# Editing a minibinder against an Abi family protein

The target is an Abi family protein from Prevotellaceae.

Target sequence: MSTLRLYTKQALSISEQIELLKSRGLNIDDSSKAAKFLGEVSYFRFVQYLRPMEADKTTHQFKPNSRFEDAVALYNFDIELRDLMFKAVQRLEIALRTTYSKFPFG

Starting binder: QSLEFFLEADDPDDDDVEEFLDLLKKAIKLAKRAEADANDDNEAGSGLRDRYQYRTDEVYEFVEIFASIIKNP

Backbone model:
Amino acid sequence: MSTLRLYTKQALSISEQIELLKSRGLNIDDSSKAAKFLGEVSYFRFVQYLRPMEADKTTHQFKPNSRFEDAVALYNFDIELRDLMFKAVQRLEIALRTTYSKFPFG
Amino acid sequence: QSLEFFLEADDPDDDDVEEFLDLLKKAIKLAKRAEADANDDNEAGSGLRDRYQYRTDEVYEFVEIFASIIKNP
């Protein structure tokens, strides 16, 4: 038992997180792959992508046919979209600087 | 309409505007494809589709803000 565990309260291990999600009705096709994913992406960050599939926000039970992989897909989409939009905003900023730098500021 | 006009603008000397438009088209295409691919044959799919639609709406909202800036600089 690590000293850190004594100070942070009893947190769920990745295995316990997976069993919790399964007990709430989440389908997990590949628990080993899910465990690797949860180790790379914190549970607290990932849980927001599970919420669209919750039937009741107080019980946290999942709707029928809820799949872990569907939340992963939403997460990956969000990352990819954010990257595209960030790049677009950067190009817009550069274009606007070039245009407005040629005119006196009001 | 402002988006359509801007996306069809013919300005050969502004590479950054062209790259911006290309990236924006890719973002819109990504969002529309993801929304269409969302599992929609059960209640779980409905929740996911709403979340994908929310992100799509945010992209269009950004476009409307951009169009407003161009009209009223």
């Amino acid at each position: 038992m690590s000293t850190l565990r004594l100070y942070t309260k009893q947190a769920l291990s990745i295995s316990e997180q997976i069993e919790l999600l399964k007990s709430r009705g989440l389908n997990i096709d590949d628990s080993s792959k899910a465990a690797k994913f949860l180790g790379e992406v914190s549970y607290f960050r990932f849980v927001q992508y599970l919420r669209p599939m919750e039937a009741d926000k107080t019980t946290h039970q999942f709707k029928p046919n809820s799949r872990f992989e569907d939340a992963v897909a939403l997460y990956n989409f969000d990352i990819e979209l954010r990257d595209l939009m960030f790049k677009a905003v950067q190009r817009l900023e550069i274009a606007l600087r070039t245009t407005y730098s040629k005119f006196p500021f009001g | 309409q402002s988006l359509e006009f801007f996306l069809e603008a013919d300005d050969p000397d502004d590479d950054d505007v062209e790259e911006f438009l290309d990236l924006l088209k890719k973002a819109i295409k990504l969002a529309k494809r993801a929304e269409a691919d969302a599992n929609d044959d059960n209640e779980a799919g409905s929740g996911l589709r709403d979340r994908y639609q929310y992100r799509t709406d945010e992209v269009y909202e950004f476009v409307e803000i951009f169009a407003s800036i161009i009209k009223n600089p």

All structures and outcomes here are model predictions, not experimental results.

## A34->E/R55->H

Should A34->E/R55->H leave binding intact or change it? It is predicted to weaken binding relative to the parent, the best design so far. Binder position 34, in helix 2, still touches target F77. In helix 3, H55 keeps F77 and adds L81 but loses arginine's salt bridge to target D78, a plausible cost that this double mutant cannot isolate.

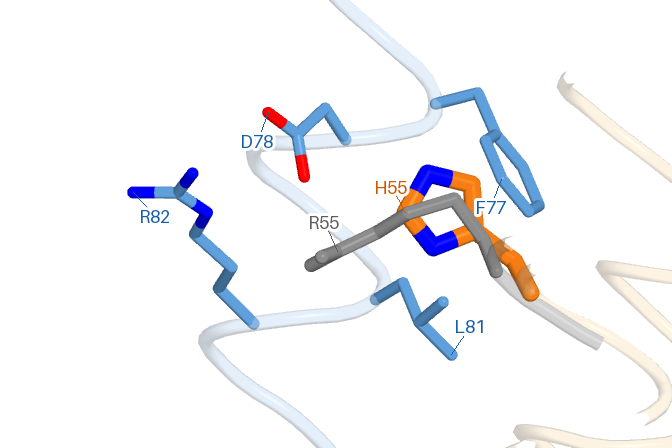
R55->H near target F77, D78 and L81, with the old side chain gray, the new one orange and target residues blue. In every panel, a dashed line is a polar contact in that particular model; some don't hold up in repeat predictions, and the text doesn't count them.

## E19->D/Y52->R

How should E19->D/Y52->R compare with the parent? Binding is likely impaired. Binder D19, in helix 2, still meets target R91. In helix 3, binder Y52 packs against target L74 and F77 and hydrogen-bonds to the L74 backbone, whereas arginine retains only F77. A charged side chain may suit this hydrophobic patch poorly.

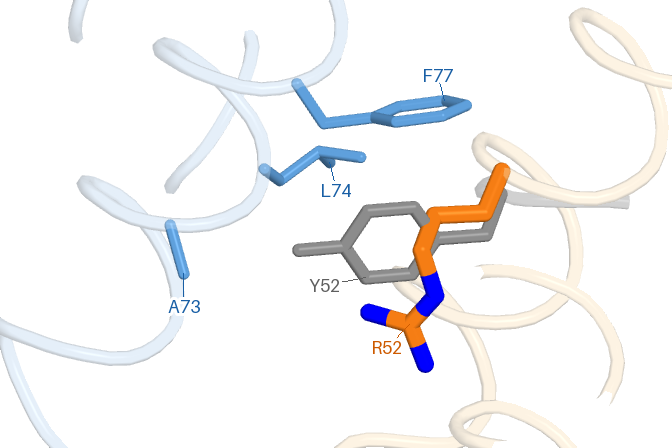
Y52->R beside target A73, L74 and F77.

## Y52->L

Does Y52->L strengthen the binder's hold? No, predicted binding gets weaker. Leucine still touches target L74 and F77, but it has no hydroxyl for the backbone hydrogen bond. Binder R51 also loses its bond to the target Q48 backbone. Hydrophobicity alone apparently cannot replace tyrosine's ring and polar tip.

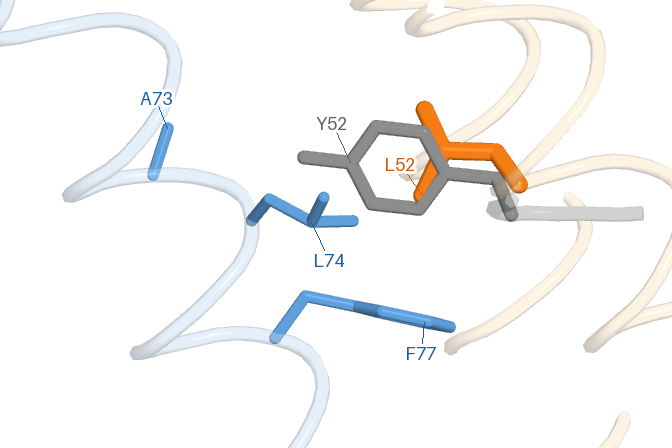
Y52->L beside target A73, L74 and F77.

## L24->V/G47->I/R55->V

True or false: with L24->V/G47->I/R55->V, the binder does less well than the parent. True, predicted binding is far worse, and no reliable bound structure emerges. In the parent, helix 2's L24 rests on target M85, helix 3's G47 grazes target P52 and K63, and R55 pairs with target D78. Lost packing, crowding or the missing charge could each contribute.

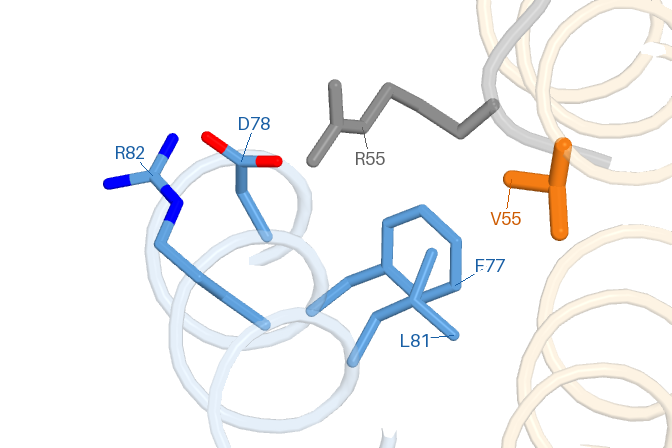
R55->V laid onto the parent's pose, near target F77, D78 and L81.

## G47->F

Which way does G47->F shift affinity? Predicted affinity drops steeply, and the model again cannot place the binder with confidence. This single edit suggests there is too little room for a ring beside target P52 and K63. Similar crowding could explain the isoleucine mutant.

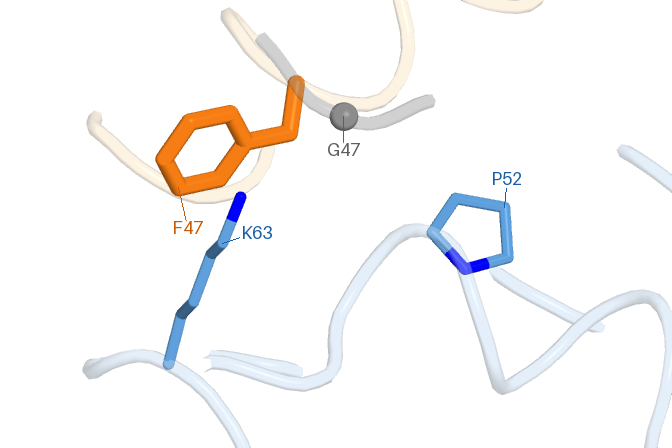
G47->F near target P52 and K63.

## L23->D/F62->L

Is L23->D/F62->L expected to change binding? Yes, for the worse. In helix 2, binder position 23 trades packing on target K87 and A88 for a salt bridge with R91, while binder D16 loses its own bridge to that arginine. In helix 3, L62 keeps target M85 but loses V89. The mutant seems to give up nonpolar contact merely to relocate a charge pair.

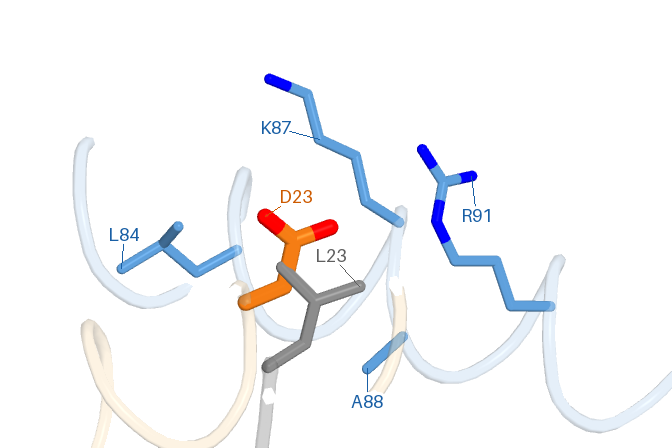
L23->D among target L84, K87, A88 and R91.

## G47->A/P73->M

What is the expected outcome of G47->A/P73->M? Binding likely improves, and this mutant becomes the parent. Binder A47 packs against target P52, so a methyl group seems to fit where larger groups do not. At the binder's C terminus, proline grazes target Y100, while methionine finds no lasting partner. Binder R55 adds target L81, and R51 loses its Q48 hydrogen bond. Neither edit is tested alone.

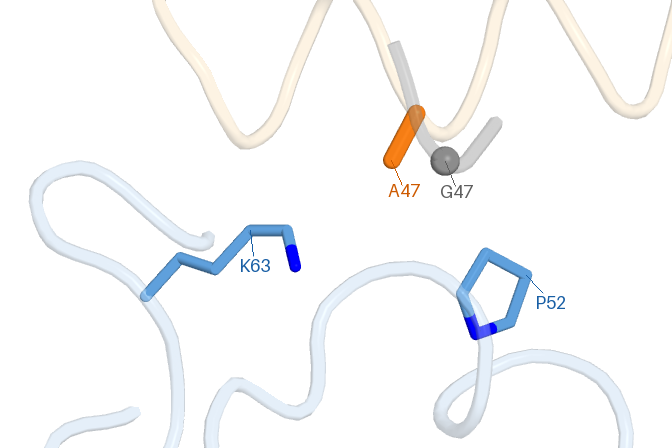
G47->A near target P52 and K63.

## E43->P

Does E43->P tighten binding? No, it is predicted to loosen it. Both side chains, early in the binder's helix 3, touch target K63, and binder L30 slips off target L84. These small differences do not clearly explain the decline.

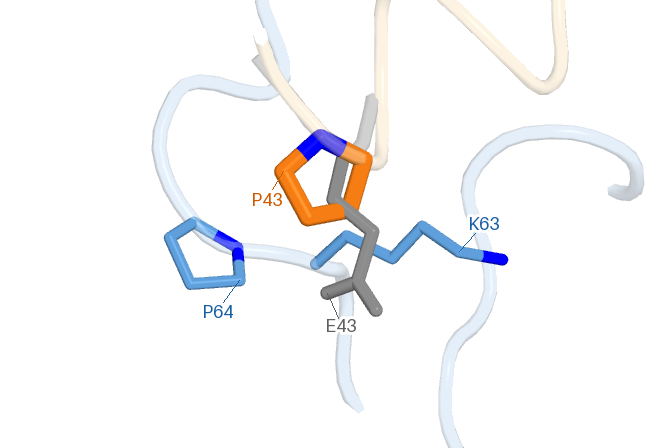
E43->P beside target K63 and P64.

## F20->S

True or false: F20->S leaves the binder worse off than the parent. False, it is predicted to bind better, and the edit is carried forward. In helix 2, phenylalanine packs on target A88 and L92, whereas serine hydrogen-bonds to the A88 backbone. Binder I69 now reaches target L92 and L96, and M73 reaches A95, though L30 leaves L84. Removing the ring may let the end of helix 3 settle closer.

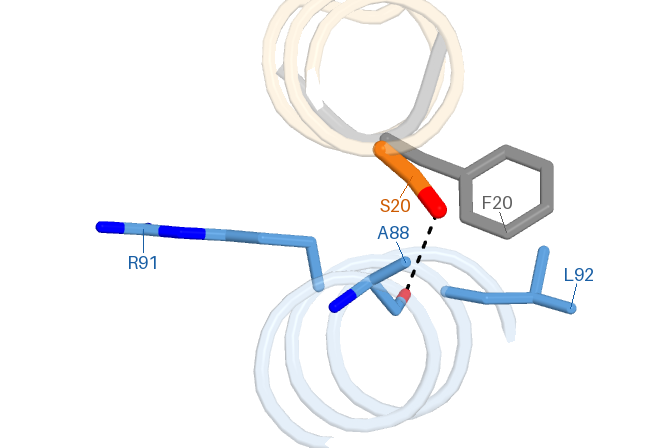
F20->S near target A88, R91 and L92.

## R51->F/F62->L/V63->S

In which direction does R51->F/F62->L/V63->S move affinity? Neither; it is likely about unchanged, so the parent stays. All three edits lie in helix 3. F51 touches target L74 as arginine does, L62 keeps target M85 and V89, and position 63 stays off the interface. Binder S20 gains packing, but L24 loses target M85 and Y52 loses its hydrogen bond, so the effects may cancel.

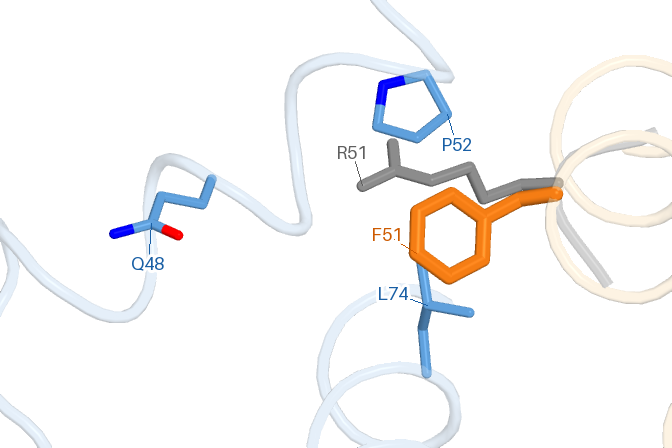
R51->F near target Q48, P52 and L74.

## E43->P

Should E43->P alter binding now that the parent carries S20? It is predicted to leave binding about intact, and is not kept. Proline again touches target K63, while binder A44 loses that contact. The earlier penalty may depend on the surrounding design, but the contacts do not show why.

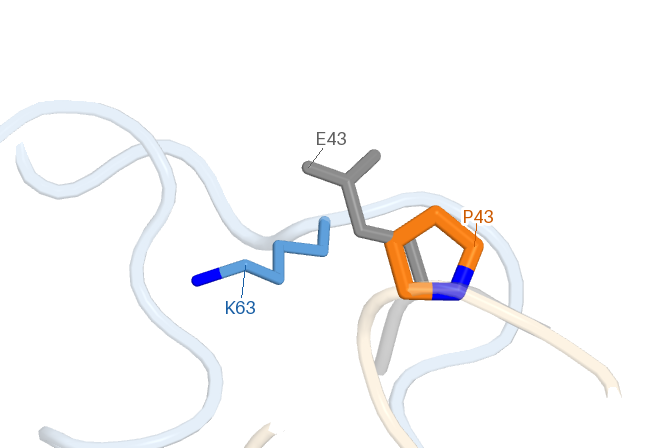
E43->P beside target K63.

## L23->V/V59->W/M73->Y

How is L23->V/V59->W/M73->Y expected to fare? Binding is likely much impaired. Binder V23 exchanges target K87 for L84, and W59, in helix 3, meets the same L81 and M85 as valine. Y73 gives up methionine's packing on target A95 and L96, only brushing L96 and T99. Binder D16 and L24 also lose packing, perhaps because the bulky rings push the partners apart.

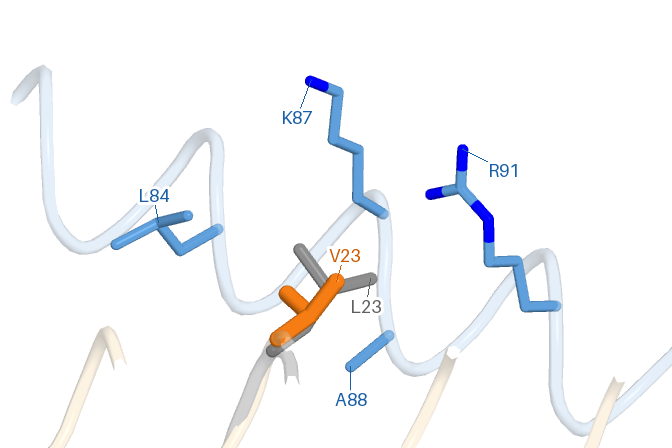
L23->V among target L84, K87, A88 and R91.

## F6->L/D14->N

Does F6->L/D14->N strengthen binding? No, predicted binding stays roughly level, and the parent remains. Binder position 6, in helix 1, has no steady target partner with either side chain. In the following loop, D14 skims target A95 and N14 skims A95 and T99, probably too lightly to matter.

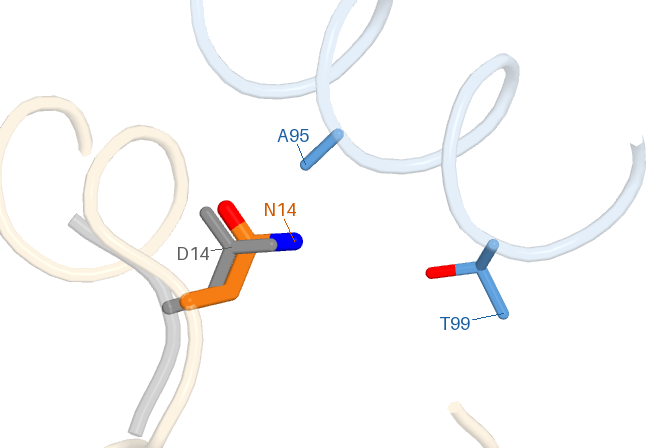
D14->N near target A95 and T99.

## V17->A/A44->K/R51->F

True or false: V17->A/A44->K/R51->F binds less well than the parent. False, predicted binding improves, and all three edits are kept. In helix 3, alanine 44 touches target M53, K63 and S66. Lysine leaves K63 but adds a salt bridge to D70 and a hydrogen bond to the N65 backbone, despite the like charge of nearby R67. Binder F51 spreads from target L74 onto Y49, F77 and D78, while helix 2's position 17 still only grazes target A95.

These gains apparently outweigh losing Y52's hydrogen bond, A47's contact with target P52 and F62's with V89. Since F51 also appears in a neutral mutant, K44 is a tempting explanation, but it is never isolated.

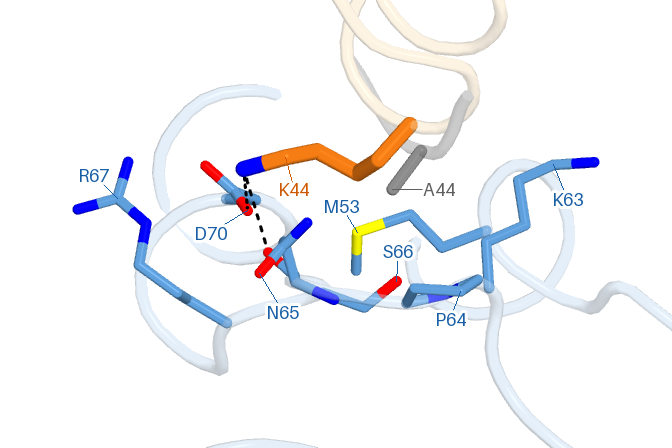
A44->K among target M53, N65, S66, R67 and D70.

## R33->K/E35->A/R49->K

Which way does R33->K/E35->A/R49->K shift affinity? Likely neither way, so the parent stands. Binder positions 33 and 35 in helix 2, and 49 in helix 3, make no sustained target contact before or after, which probably explains the tolerance.

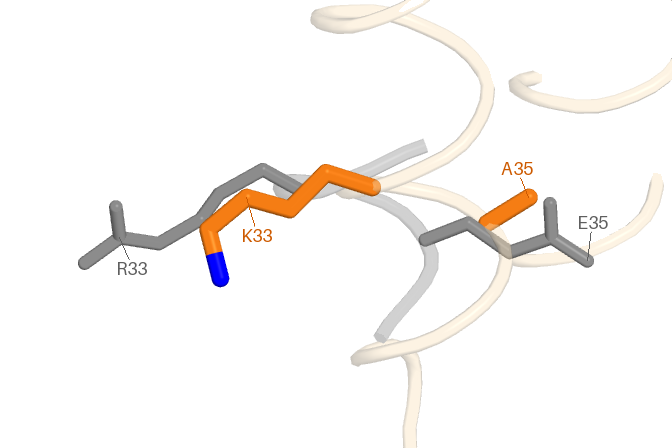
R33->K and E35->A, with no target residue close enough to be drawn.

## K26->M

Should K26->M change binding? It is expected to leave it much the same, and is not adopted. In the binder's helix 2, both residues lie against target L84. Lysine's hydrocarbon stem apparently serves as well as methionine.

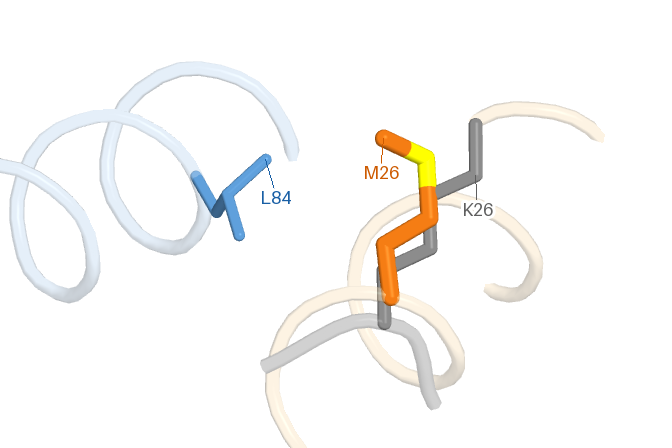
K26->M beside target L84.

## S20->L/L23->W

What is the expected result of S20->L/L23->W? Binding is likely impaired, so the parent stays. Binder L20 touches target A88 but loses serine's hydrogen bond and its packing on R91 and L92. W23 adds target L84, and binder E19 gains a salt bridge to R91, yet binder D14 and D16 lose packing around R91, I94 and A95. Extra bulk may lift this end of helix 2.

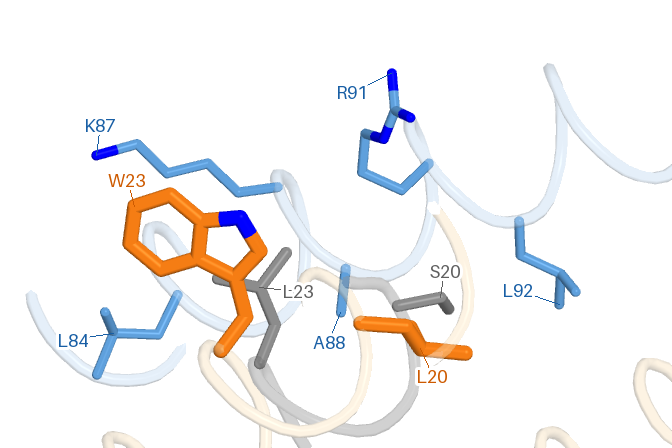
S20->L and L23->W near target L84, K87, A88, R91 and L92.

## The final design

The best design carries V17->A/F20->S/A44->K/G47->A/R51->F/P73->M. It is predicted to bind far better than the starting binder, with a confidently modelled interface.

Final sequence: QSLEFFLEADDPDDDDAEESLDLLKKAIKLAKRAEADANDDNEKGSALRDFYQYRTDEVYEFVEIFASIIKNM

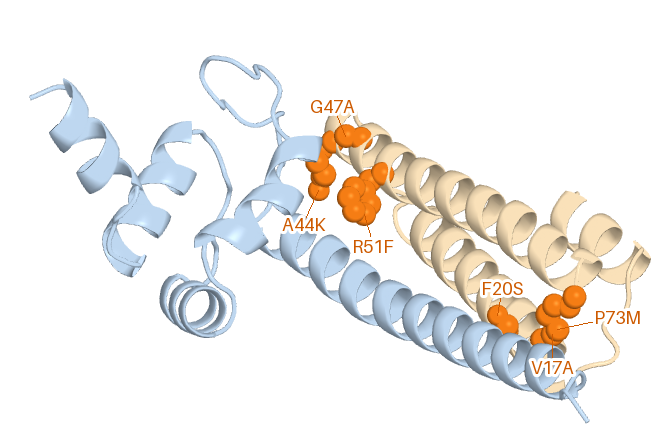
The final complex, with the target pale blue, the binder pale orange and the side chains that differ from the start as orange spheres.

## What this target wants

The predictions favor nonpolar cover along the target's helical face from L74 to L96. Binder F51 and Y52 lay rings on L74 and F77, supported by L48 and L30. L23, L24, V59 and F62 cover the stretch from L84 to A88, and F66, I69 and M73 extend the cover to L92 and L96.

Charge pairs flank this surface: binder D16 with target R91, R55 with D78, and K44 with D70. Two binder positions favor small residues, serine at 20 and alanine at 47.

The predictions argue against bulk at those two positions and against leucine or arginine at 52. Replacing L23 or R55, or putting large rings at 59 and 73, also looks unfavorable, though only from combined edits. Binder positions 6, 14, 26, 33, 35 and 49 tolerate the substitutions tried.